# Mutations in an antibody Fv against a staphylococcal pathogenicity island protein

The target was a pathogenicity island protein from Staphylococcus, or possibly one domain of it: MKQQNKKEVQELPEEHRHVLNEIINAPNKHITRDKLVMKLGKPQSYTRTINAIISELILKYGYIIGSTRRNGYYLCESNEDIDKAIYTLQSLNGGIFRRIEVLKKAKQNK

The starting Fv, numbered sequentially along each chain: VH: QVQLVQSGAEVKKPGSSVKVSCKASGYTFTSYNMHWVRQAPGQGLEWMGWIRPGNGNTQYNEKFKGRVTITADKSTSTAYMELSSLRSEDTAVYYCARLDDDDHYWGQGTTVTVSS VL: DIQMTQSPSSLSASVGDRVTITCKASQNISDDLAWYQQKPGKAPKSLISSASTLQSGVPSRFSGSGSGTDFTLTISSLQPEDFATYFCQQSFSNSLTFGQGTKVEIK

The two are predicted to dock like this:
Amino acid sequence: MKQQNKKEVQELPEEHRHVLNEIINAPNKHITRDKLVMKLGKPQSYTRTINAIISELILKYGYIIGSTRRNGYYLCESNEDIDKAIYTLQSLNGGIFRRIEVLKKAKQNK
Amino acid sequence: QVQLVQSGAEVKKPGSSVKVSCKASGYTFTSYNMHWVRQAPGQGLEWMGWIRPGNGNTQYNEKFKGRVTITADKSTSTAYMELSSLRSEDTAVYYCARLDDDDHYWGQGTTVTVSS
Amino acid sequence: DIQMTQSPSSLSASVGDRVTITCKASQNISDDLAWYQQKPGKAPKSLISSASTLQSGVPSRFSGSGSGTDFTLTISSLQPEDFATYFCQQSFSNSLTFGQGTKVEIK
Repeated sequence: MKQQNKKEVQELPEEHRHVLNEIINAPNKHITRDKLVMKLGKPQSYTRTINAIISELILKYGYIIGSTRRNGYYLCESNEDIDKAIYTLQSLNGGIFRRIEVLKKAKQNK
Repeated sequence: QVQLVQSGAEVKKPGSSVKVSCKASGYTFTSYNMHWVRQAPGQGLEWMGWIRPGNGNTQYNEKFKGRVTITADKSTSTAYMELSSLRSEDTAVYYCARLDDDDHYWGQGTTVTVSS
Repeated sequence: DIQMTQSPSSLSASVGDRVTITCKASQNISDDLAWYQQKPGKAPKSLISSASTLQSGVPSRFSGSGSGTDFTLTISSLQPEDFATYFCQQSFSNSLTFGQGTKVEIK
């Protein structure tokens, strides 16, 4: 049995709505951050704002948005989609973990 | 193995409708858009629209304005394209295709002939 | 709609020739361009995705390049099996469009 509980709907700010719509309506499933910026008619400096908007869409408004490093953002429609999103985040965390371990080892040699 | 298998050829009279099916296998049907593309004899490729089976969202080429309806049945992993008010210029081969950034898969095509 | 213009509409070349087909978009489409090969009576076959990514099983003599508005498909050494019509296709906009096609004929 699959249960889909919709969170209480919060009205999206205009900017968040535009970003979400571009992700949902991507013709080949994915859209990269750079392509989002282009389609919104924004300068490339807007990429930091895109990151913040995507974070809020996921964390504040509850949209299940995944990403891959190669192809960008997508709305998750299956467990396969969610698994890919988790894998991408785990890969990023693994890189951070390896850097932390190098720094810890350097500290031990002092 | 990704496969897209389409329904058989159709001969239709002007003013009628046609509904072409596309059965998908070998991948998670709900995770990818399904596109419909047609090709009239001796001509190039023309995009008709897509559906995202996971949520039912569609986009259509404005040229077909209200004549095309794309649907999907998740339980059978089958997409459908219905074109109404058929004209002789709708004679074409109709393809379903899974097009994404990395992988492209095409059905074998369905010939629709519109004649009196 | 984003218009895709291919050049040339047709060409004749000999086996072993380097063949170049261009595709021009009416606006910036980033790298959202695919190339297809189609032989008579067959469905299109994908050659290149994302402007330059070679599809599995496609011979390495095919390559794609470009970004923005100007894109190129290159066949480094034309083979007899390469006679076909080639199409570009953009997927940047919500309304996908194809180029008109380029017919490659072997002399």

All structures and binding changes came from computational assessment of predicted interfaces, not from measurement.

## Heavy-chain Asn55→Lys and Leu99→Ser

Heavy-chain Asn55 hydrogen-bonded to target Glu77, while heavy-chain Leu99 grazed target Pro27 and Asn28. With lysine and serine respectively, the design ranked higher and became the incumbent. Lys55 lay against target Ile24 and bonded to Glu77 through its backbone, Ser99 bonded to Asn28, and heavy-chain Asn57 gained bonds to target Ile24 and Asn25. Either mutation could have improved the fit.

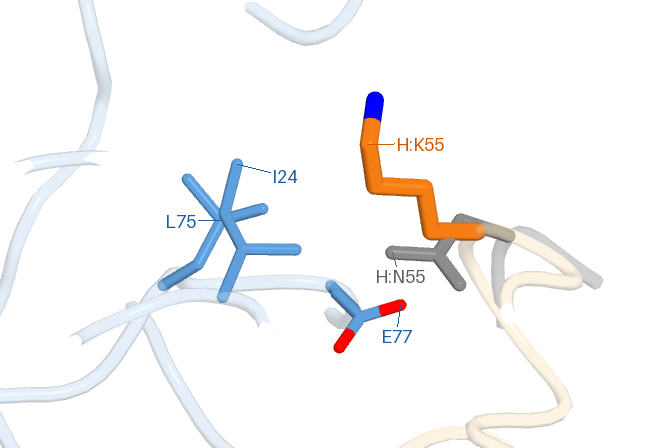
Heavy-chain Asn55→Lys, old side chain gray and new orange, with target Ile24, Leu75 and Glu77 in blue. Only one of the repeated predictions is pictured each time, with dashes for its possible hydrogen bonds; the description keeps to bonds found in a majority of the models.

## Light-chain Phe92→Leu

Light-chain Phe92 rested against target Met38 and Lys39, its backbone bonding to the latter. Leucine was predicted to be harmless but brought no gain, so phenylalanine stayed. The same contacts persisted, suggesting that an aliphatic side chain could replace the ring.

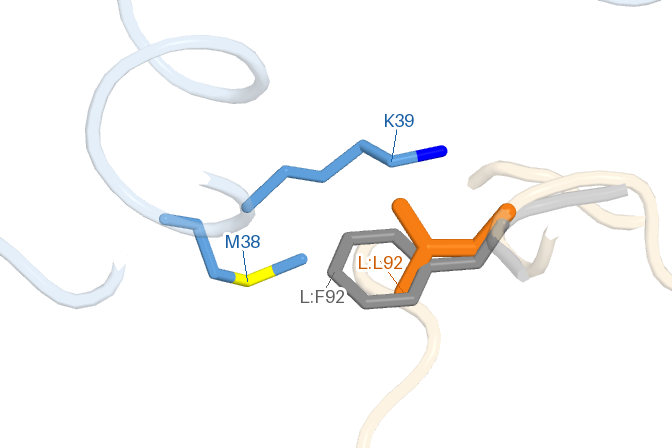
Light-chain Phe92→Leu with target Met38 and Lys39.

## Heavy-chain Lys55→Phe and Asp101→His

Phenylalanine replaced heavy-chain Lys55, which touched target Ile24 and Glu77, and histidine replaced heavy-chain Asp101, beside target Asn71. The ranking hardly moved, and the incumbent stood. Phe55 additionally reached target Leu75, and His101 engaged target His30, without evident net benefit.

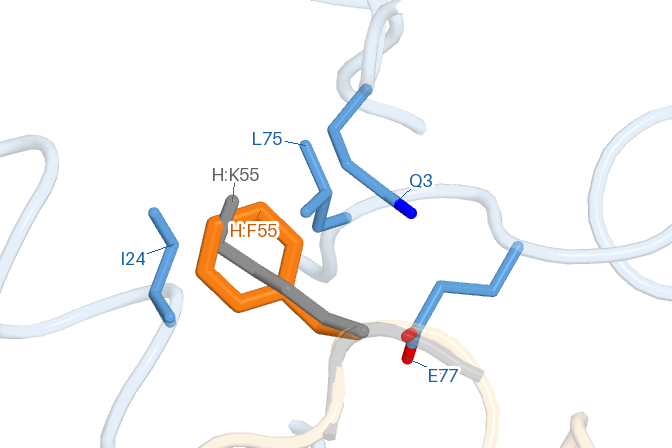
Heavy-chain Lys55→Phe with target Ile24, Leu75 and Glu77.

## Heavy-chain Gly54→Asp and Asp100→Leu

Heavy-chain Gly54 and Asp100, which only brushed target Glu77 and Asn28 respectively, became aspartate and leucine. A large predicted loss ruled the pair out. The complex could not be modelled confidently, so repulsion between Asp54 and Glu77, or disturbed loop shapes, remained conjecture.

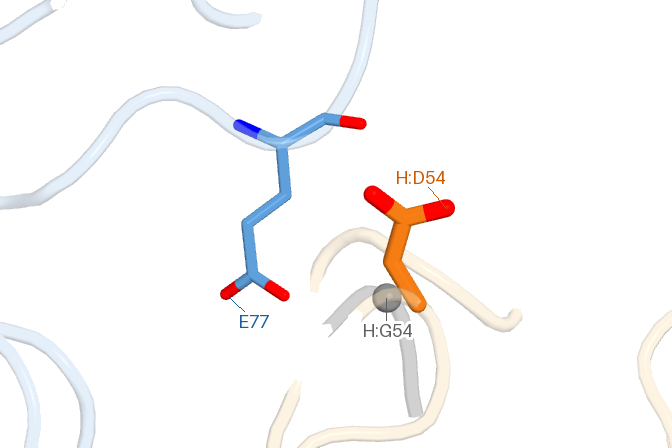
Heavy-chain Gly54→Asp with target Glu77.

## Heavy-chain Tyr32→His

Heavy-chain Tyr32 hydrogen-bonded to target Glu80 and Lys84. The histidine design ranked level with the incumbent and was not adopted. Its shorter side chain merely skimmed target Lys29 and Glu80, implying that the tyrosine's bonds contributed little.

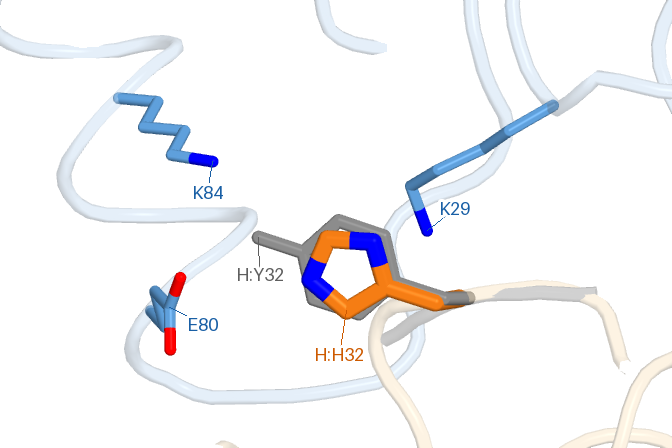
Heavy-chain Tyr32→His with target Lys29, Glu80 and Lys84.

## Heavy-chain Ser99→Ala

Heavy-chain Ser99, a hydrogen-bond partner of target Asn28, was changed to alanine. Predicted affinity was essentially unaltered, and serine remained. Alanine scarcely reached Asn28, so the hydroxyl's bond was unlikely to explain the first design's gain.

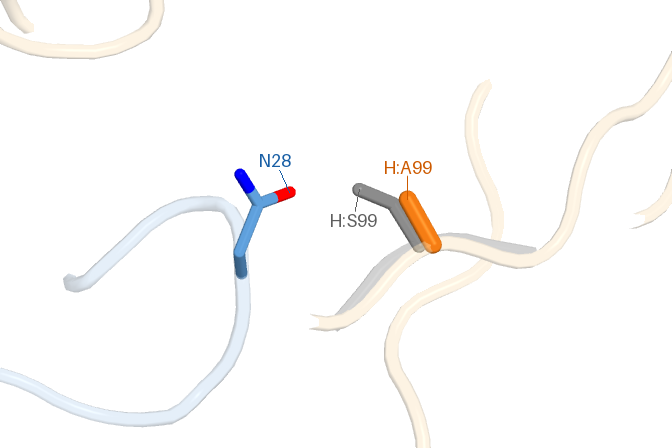
Heavy-chain Ser99→Ala with target Asn28.

## Heavy-chain Asp100→Pro and light-chain Asp32→Asn

Heavy-chain Asp100 grazed target Asn28, and light-chain Asp32 formed a salt bridge with target Lys35. Substituting proline and asparagine was expected to reduce affinity, and neither was kept. Pro100 made no stable contact, while Asn32 touched Lys35 without the bridge. Light-chain Asp31 also lost its Lys35 bridge, and bonds to target Asn28 and Asn71 disappeared, perhaps because proline distorted its loop.

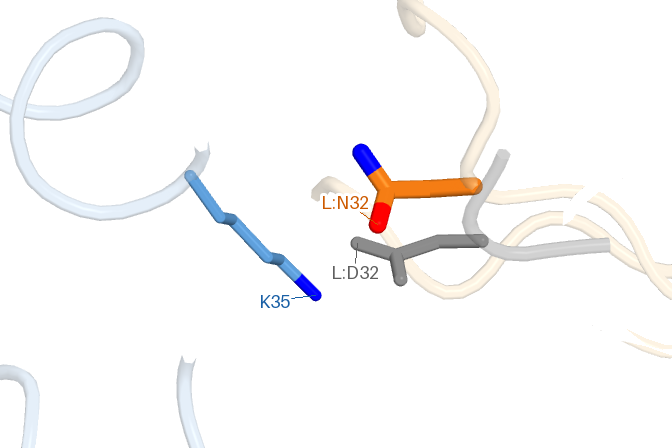
Light-chain Asp32→Asn with target Lys35.

## Light-chain Ser30→Glu and Thr53→Asp

Light-chain Ser30 nestled against target Lys35 and Met38, and light-chain Thr53 hydrogen-bonded to target Arg70. With glutamate and aspartate there, the design ranked far worse and was dropped. Asp53 formed a salt bridge with Arg70, but Glu30 retained only Met38. Its length, or its charge near target Asp34, may have been unfavorable.

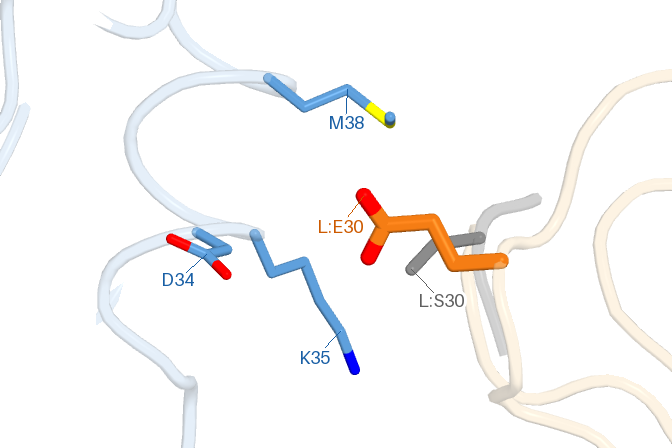
Light-chain Ser30→Glu with target Asp34, Lys35 and Met38.

## Heavy-chain Asn33→Pro

Heavy-chain Asn33 hydrogen-bonded to the target backbone at Ala26 and Pro27. Mutation to proline was predicted to be helpful and entered the incumbent. The ring settled against target Pro27 and Lys29. Heavy-chain Tyr32 exchanged its hydrogen bonds for contact with Lys29, while heavy-chain Arg52 and Asp101 gained bonds to target Ala26 and His30 respectively. A rigid, nonpolar ring probably complemented this target loop better than the amide had.

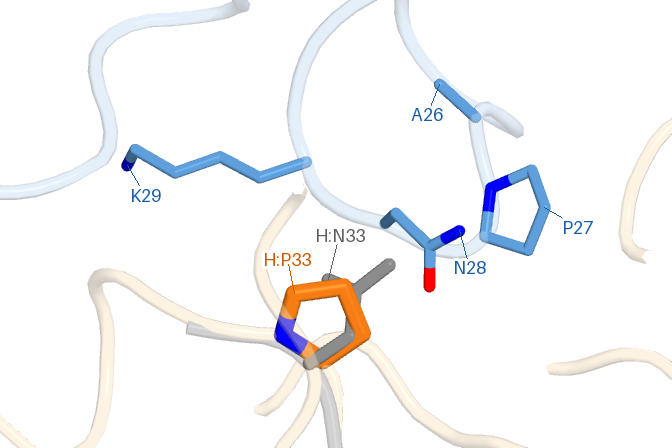
Heavy-chain Asn33→Pro with target Ala26, Pro27, Asn28 and Lys29.

## Heavy-chain Thr30→Glu and Asp101→Glu

Heavy-chain Thr30 bonded to the backbone of target Glu77, while heavy-chain Asp101 bonded to target Asn28 and His30 and touched Asn71. Glutamate at both positions was predicted to be neutral, leaving the incumbent in place. Glu30 leaned on target Ser78 and Glu101 kept only Asn71, so the lost bonds were apparently dispensable or compensated.

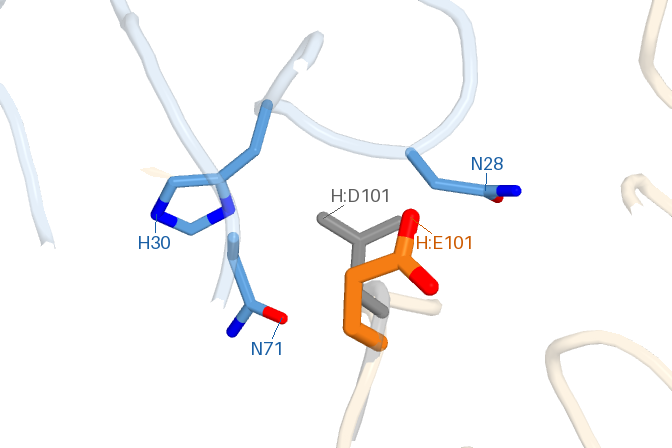
Heavy-chain Asp101→Glu with target Asn28, His30 and Asn71.

## Heavy-chain His104→Phe and light-chain Asp32→Ala

Heavy-chain His104, in marginal contact with target Asn28, became phenylalanine, and light-chain Asp32, salt-bridged to target Lys35, became alanine. The result was a predicted gain, and both were carried forward. Phe104 had no persistent target contact, and Ala32 still touched Lys35. Heavy-chain Pro33 and Arg52 gained contacts with target Asn28, suggesting an indirect improvement in fit that could not be assigned to either mutation.

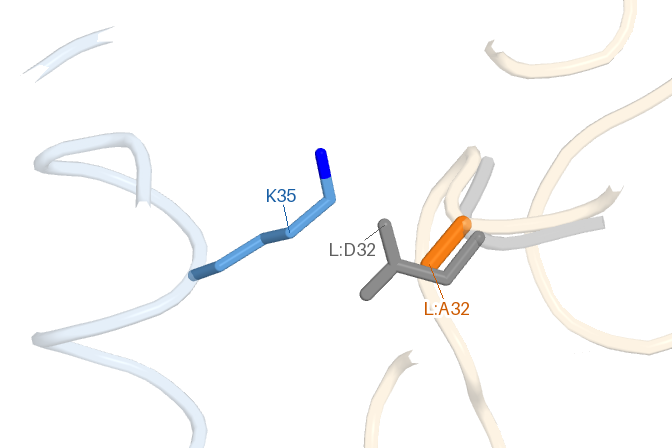
Light-chain Asp32→Ala with target Lys35.

## Heavy-chain Ser99→Gly and light-chain Asn28→Leu

Heavy-chain Ser99 now bonded to target Pro27 and Asn28, and light-chain Asn28 abutted target Met38. With glycine and leucine, the design ranked about the same and was set aside. Both new residues made only faint contact, again suggesting that the serine's bonds mattered little.

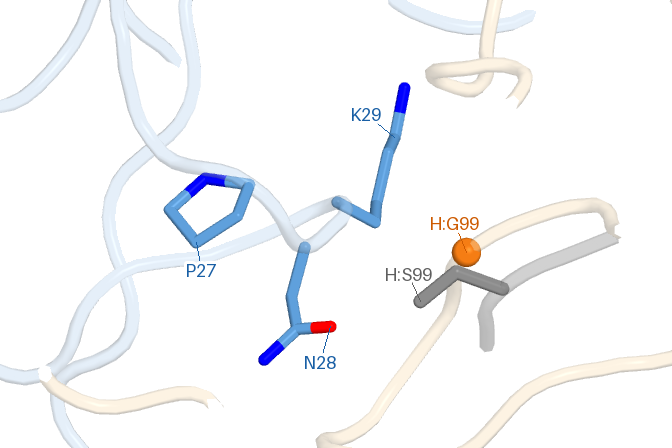
Heavy-chain Ser99→Gly with target Pro27, Asn28 and Lys29.

## Light-chain Ser30→Arg and Asn94→Lys

Light-chain Ser30 sat against target Lys35 and Met38, while light-chain Asn94 touched target Asn25 and bonded to Lys39. Arginine and lysine together were predicted to be very harmful and were rejected. Arg30 formed a salt bridge with target Asp34, but light-chain positions 30 to 32 all lost hold of Lys35, and Lys94 lost the Lys39 bond. Added bulk and positive charge plausibly suited these target lysines poorly.

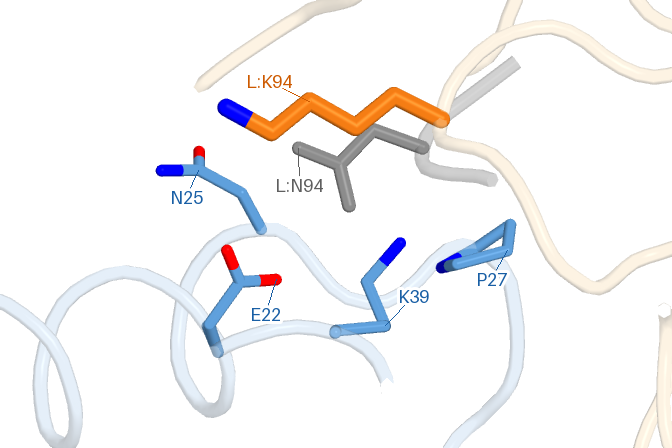
Light-chain Asn94→Lys with target Glu22, Asn25, Pro27 and Lys39.

## Heavy-chain Thr28→Tyr and Ser31→Arg

Heavy-chain Thr28 hydrogen-bonded to target Glu80, and heavy-chain Ser31 to target Lys29, Ser78 and Asp81. Carrying tyrosine and arginine instead, the design ranked far lower and was discarded. Tyr28 touched Glu80 without bonding. Arg31 bridged to Asp81 but lost Ser78 and approached target Lys29 and Lys84, where repulsion may have contributed.

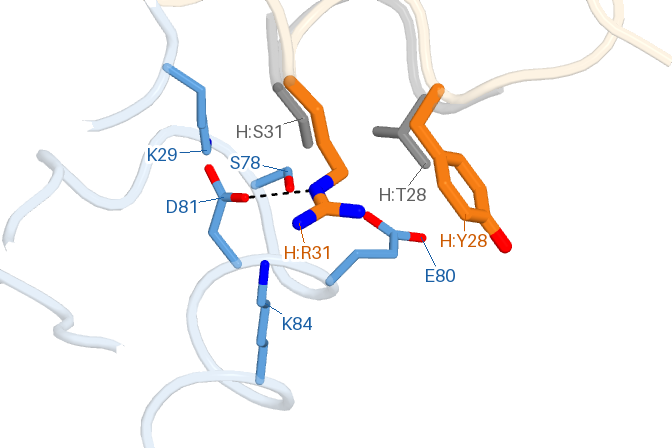
Heavy-chain Thr28→Tyr and Ser31→Arg with target Lys29, Ser78, Glu80, Asp81 and Lys84.

## Heavy-chain Ser31→Thr and light-chain Ser30→Thr

Threonine replaced both heavy-chain Ser31, bonded to target Lys29, Ser78 and Asp81, and light-chain Ser30, beside target Lys35 and Met38. This gave a predicted loss, so the serines stayed. Thr31 lost Asp81, Thr30 lost Lys35, and light-chain Asp31 and Asn94 lost their bonds to the target. Even an added methyl group seemed to crowd one or both sites.

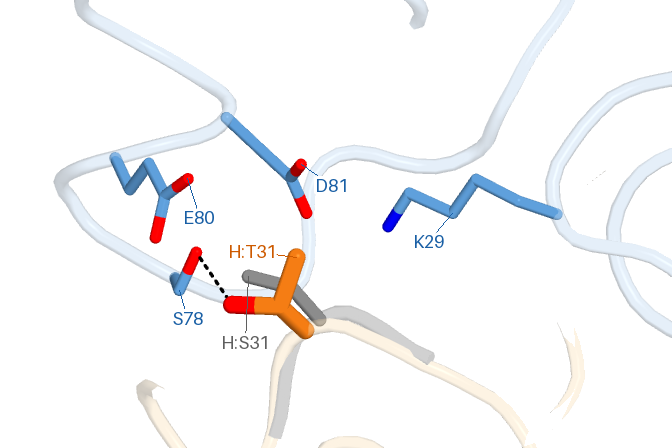
Heavy-chain Ser31→Thr with target Lys29, Ser78, Glu80 and Asp81.

## What the predictions favored

The best design combined heavy-chain Asn33→Pro, Asn55→Lys, Leu99→Ser and His104→Phe with light-chain Asp32→Ala. It had a confidently modelled interface and ranked far higher than the start.

Its sequence: VH: QVQLVQSGAEVKKPGSSVKVSCKASGYTFTSYPMHWVRQAPGQGLEWMGWIRPGKGNTQYNEKFKGRVTITADKSTSTAYMELSSLRSEDTAVYYCARSDDDDFYWGQGTTVTVSS VL: DIQMTQSPSSLSASVGDRVTITCKASQNISDALAWYQQKPGKAPKSLISSASTLQSGVPSRFSGSGSGTDFTLTISSLQPEDFATYFCQQSFSNSLTFGQGTKVEIK

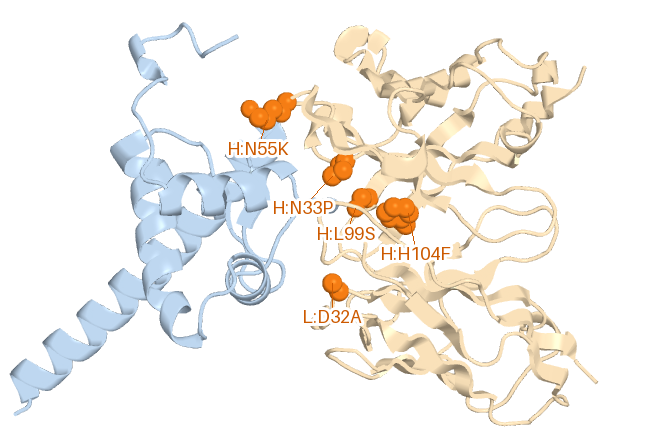
The final complex, target pale blue and binder pale orange, with mutated side chains as orange spheres.

The predictions favored a close fit around target residues 24 to 30. Heavy-chain Pro33, the only gain isolated to one mutation, enclosed target Pro27 together with heavy-chain His35 and Trp50 and light-chain Leu96, while heavy-chain Arg52 and Asn57 bonded to the target backbone. Heavy-chain position 55 accepted lysine or phenylalanine against target Ile24, and heavy-chain position 99 accepted several small residues.

On the flanks, they favored serine at heavy-chain 31, facing target Ser78 and Asp81, and at light-chain 30, facing target Lys35 and Met38. The latter patch also suited an acid at light-chain 31 and a hydrophobic residue at light-chain 92, but needed no charge at light-chain 32. On the evidence of paired mutations, the changes to avoid were enlarging either serine, adding positive charge near the target's lysines, and replacing heavy-chain Gly54 or Asp100.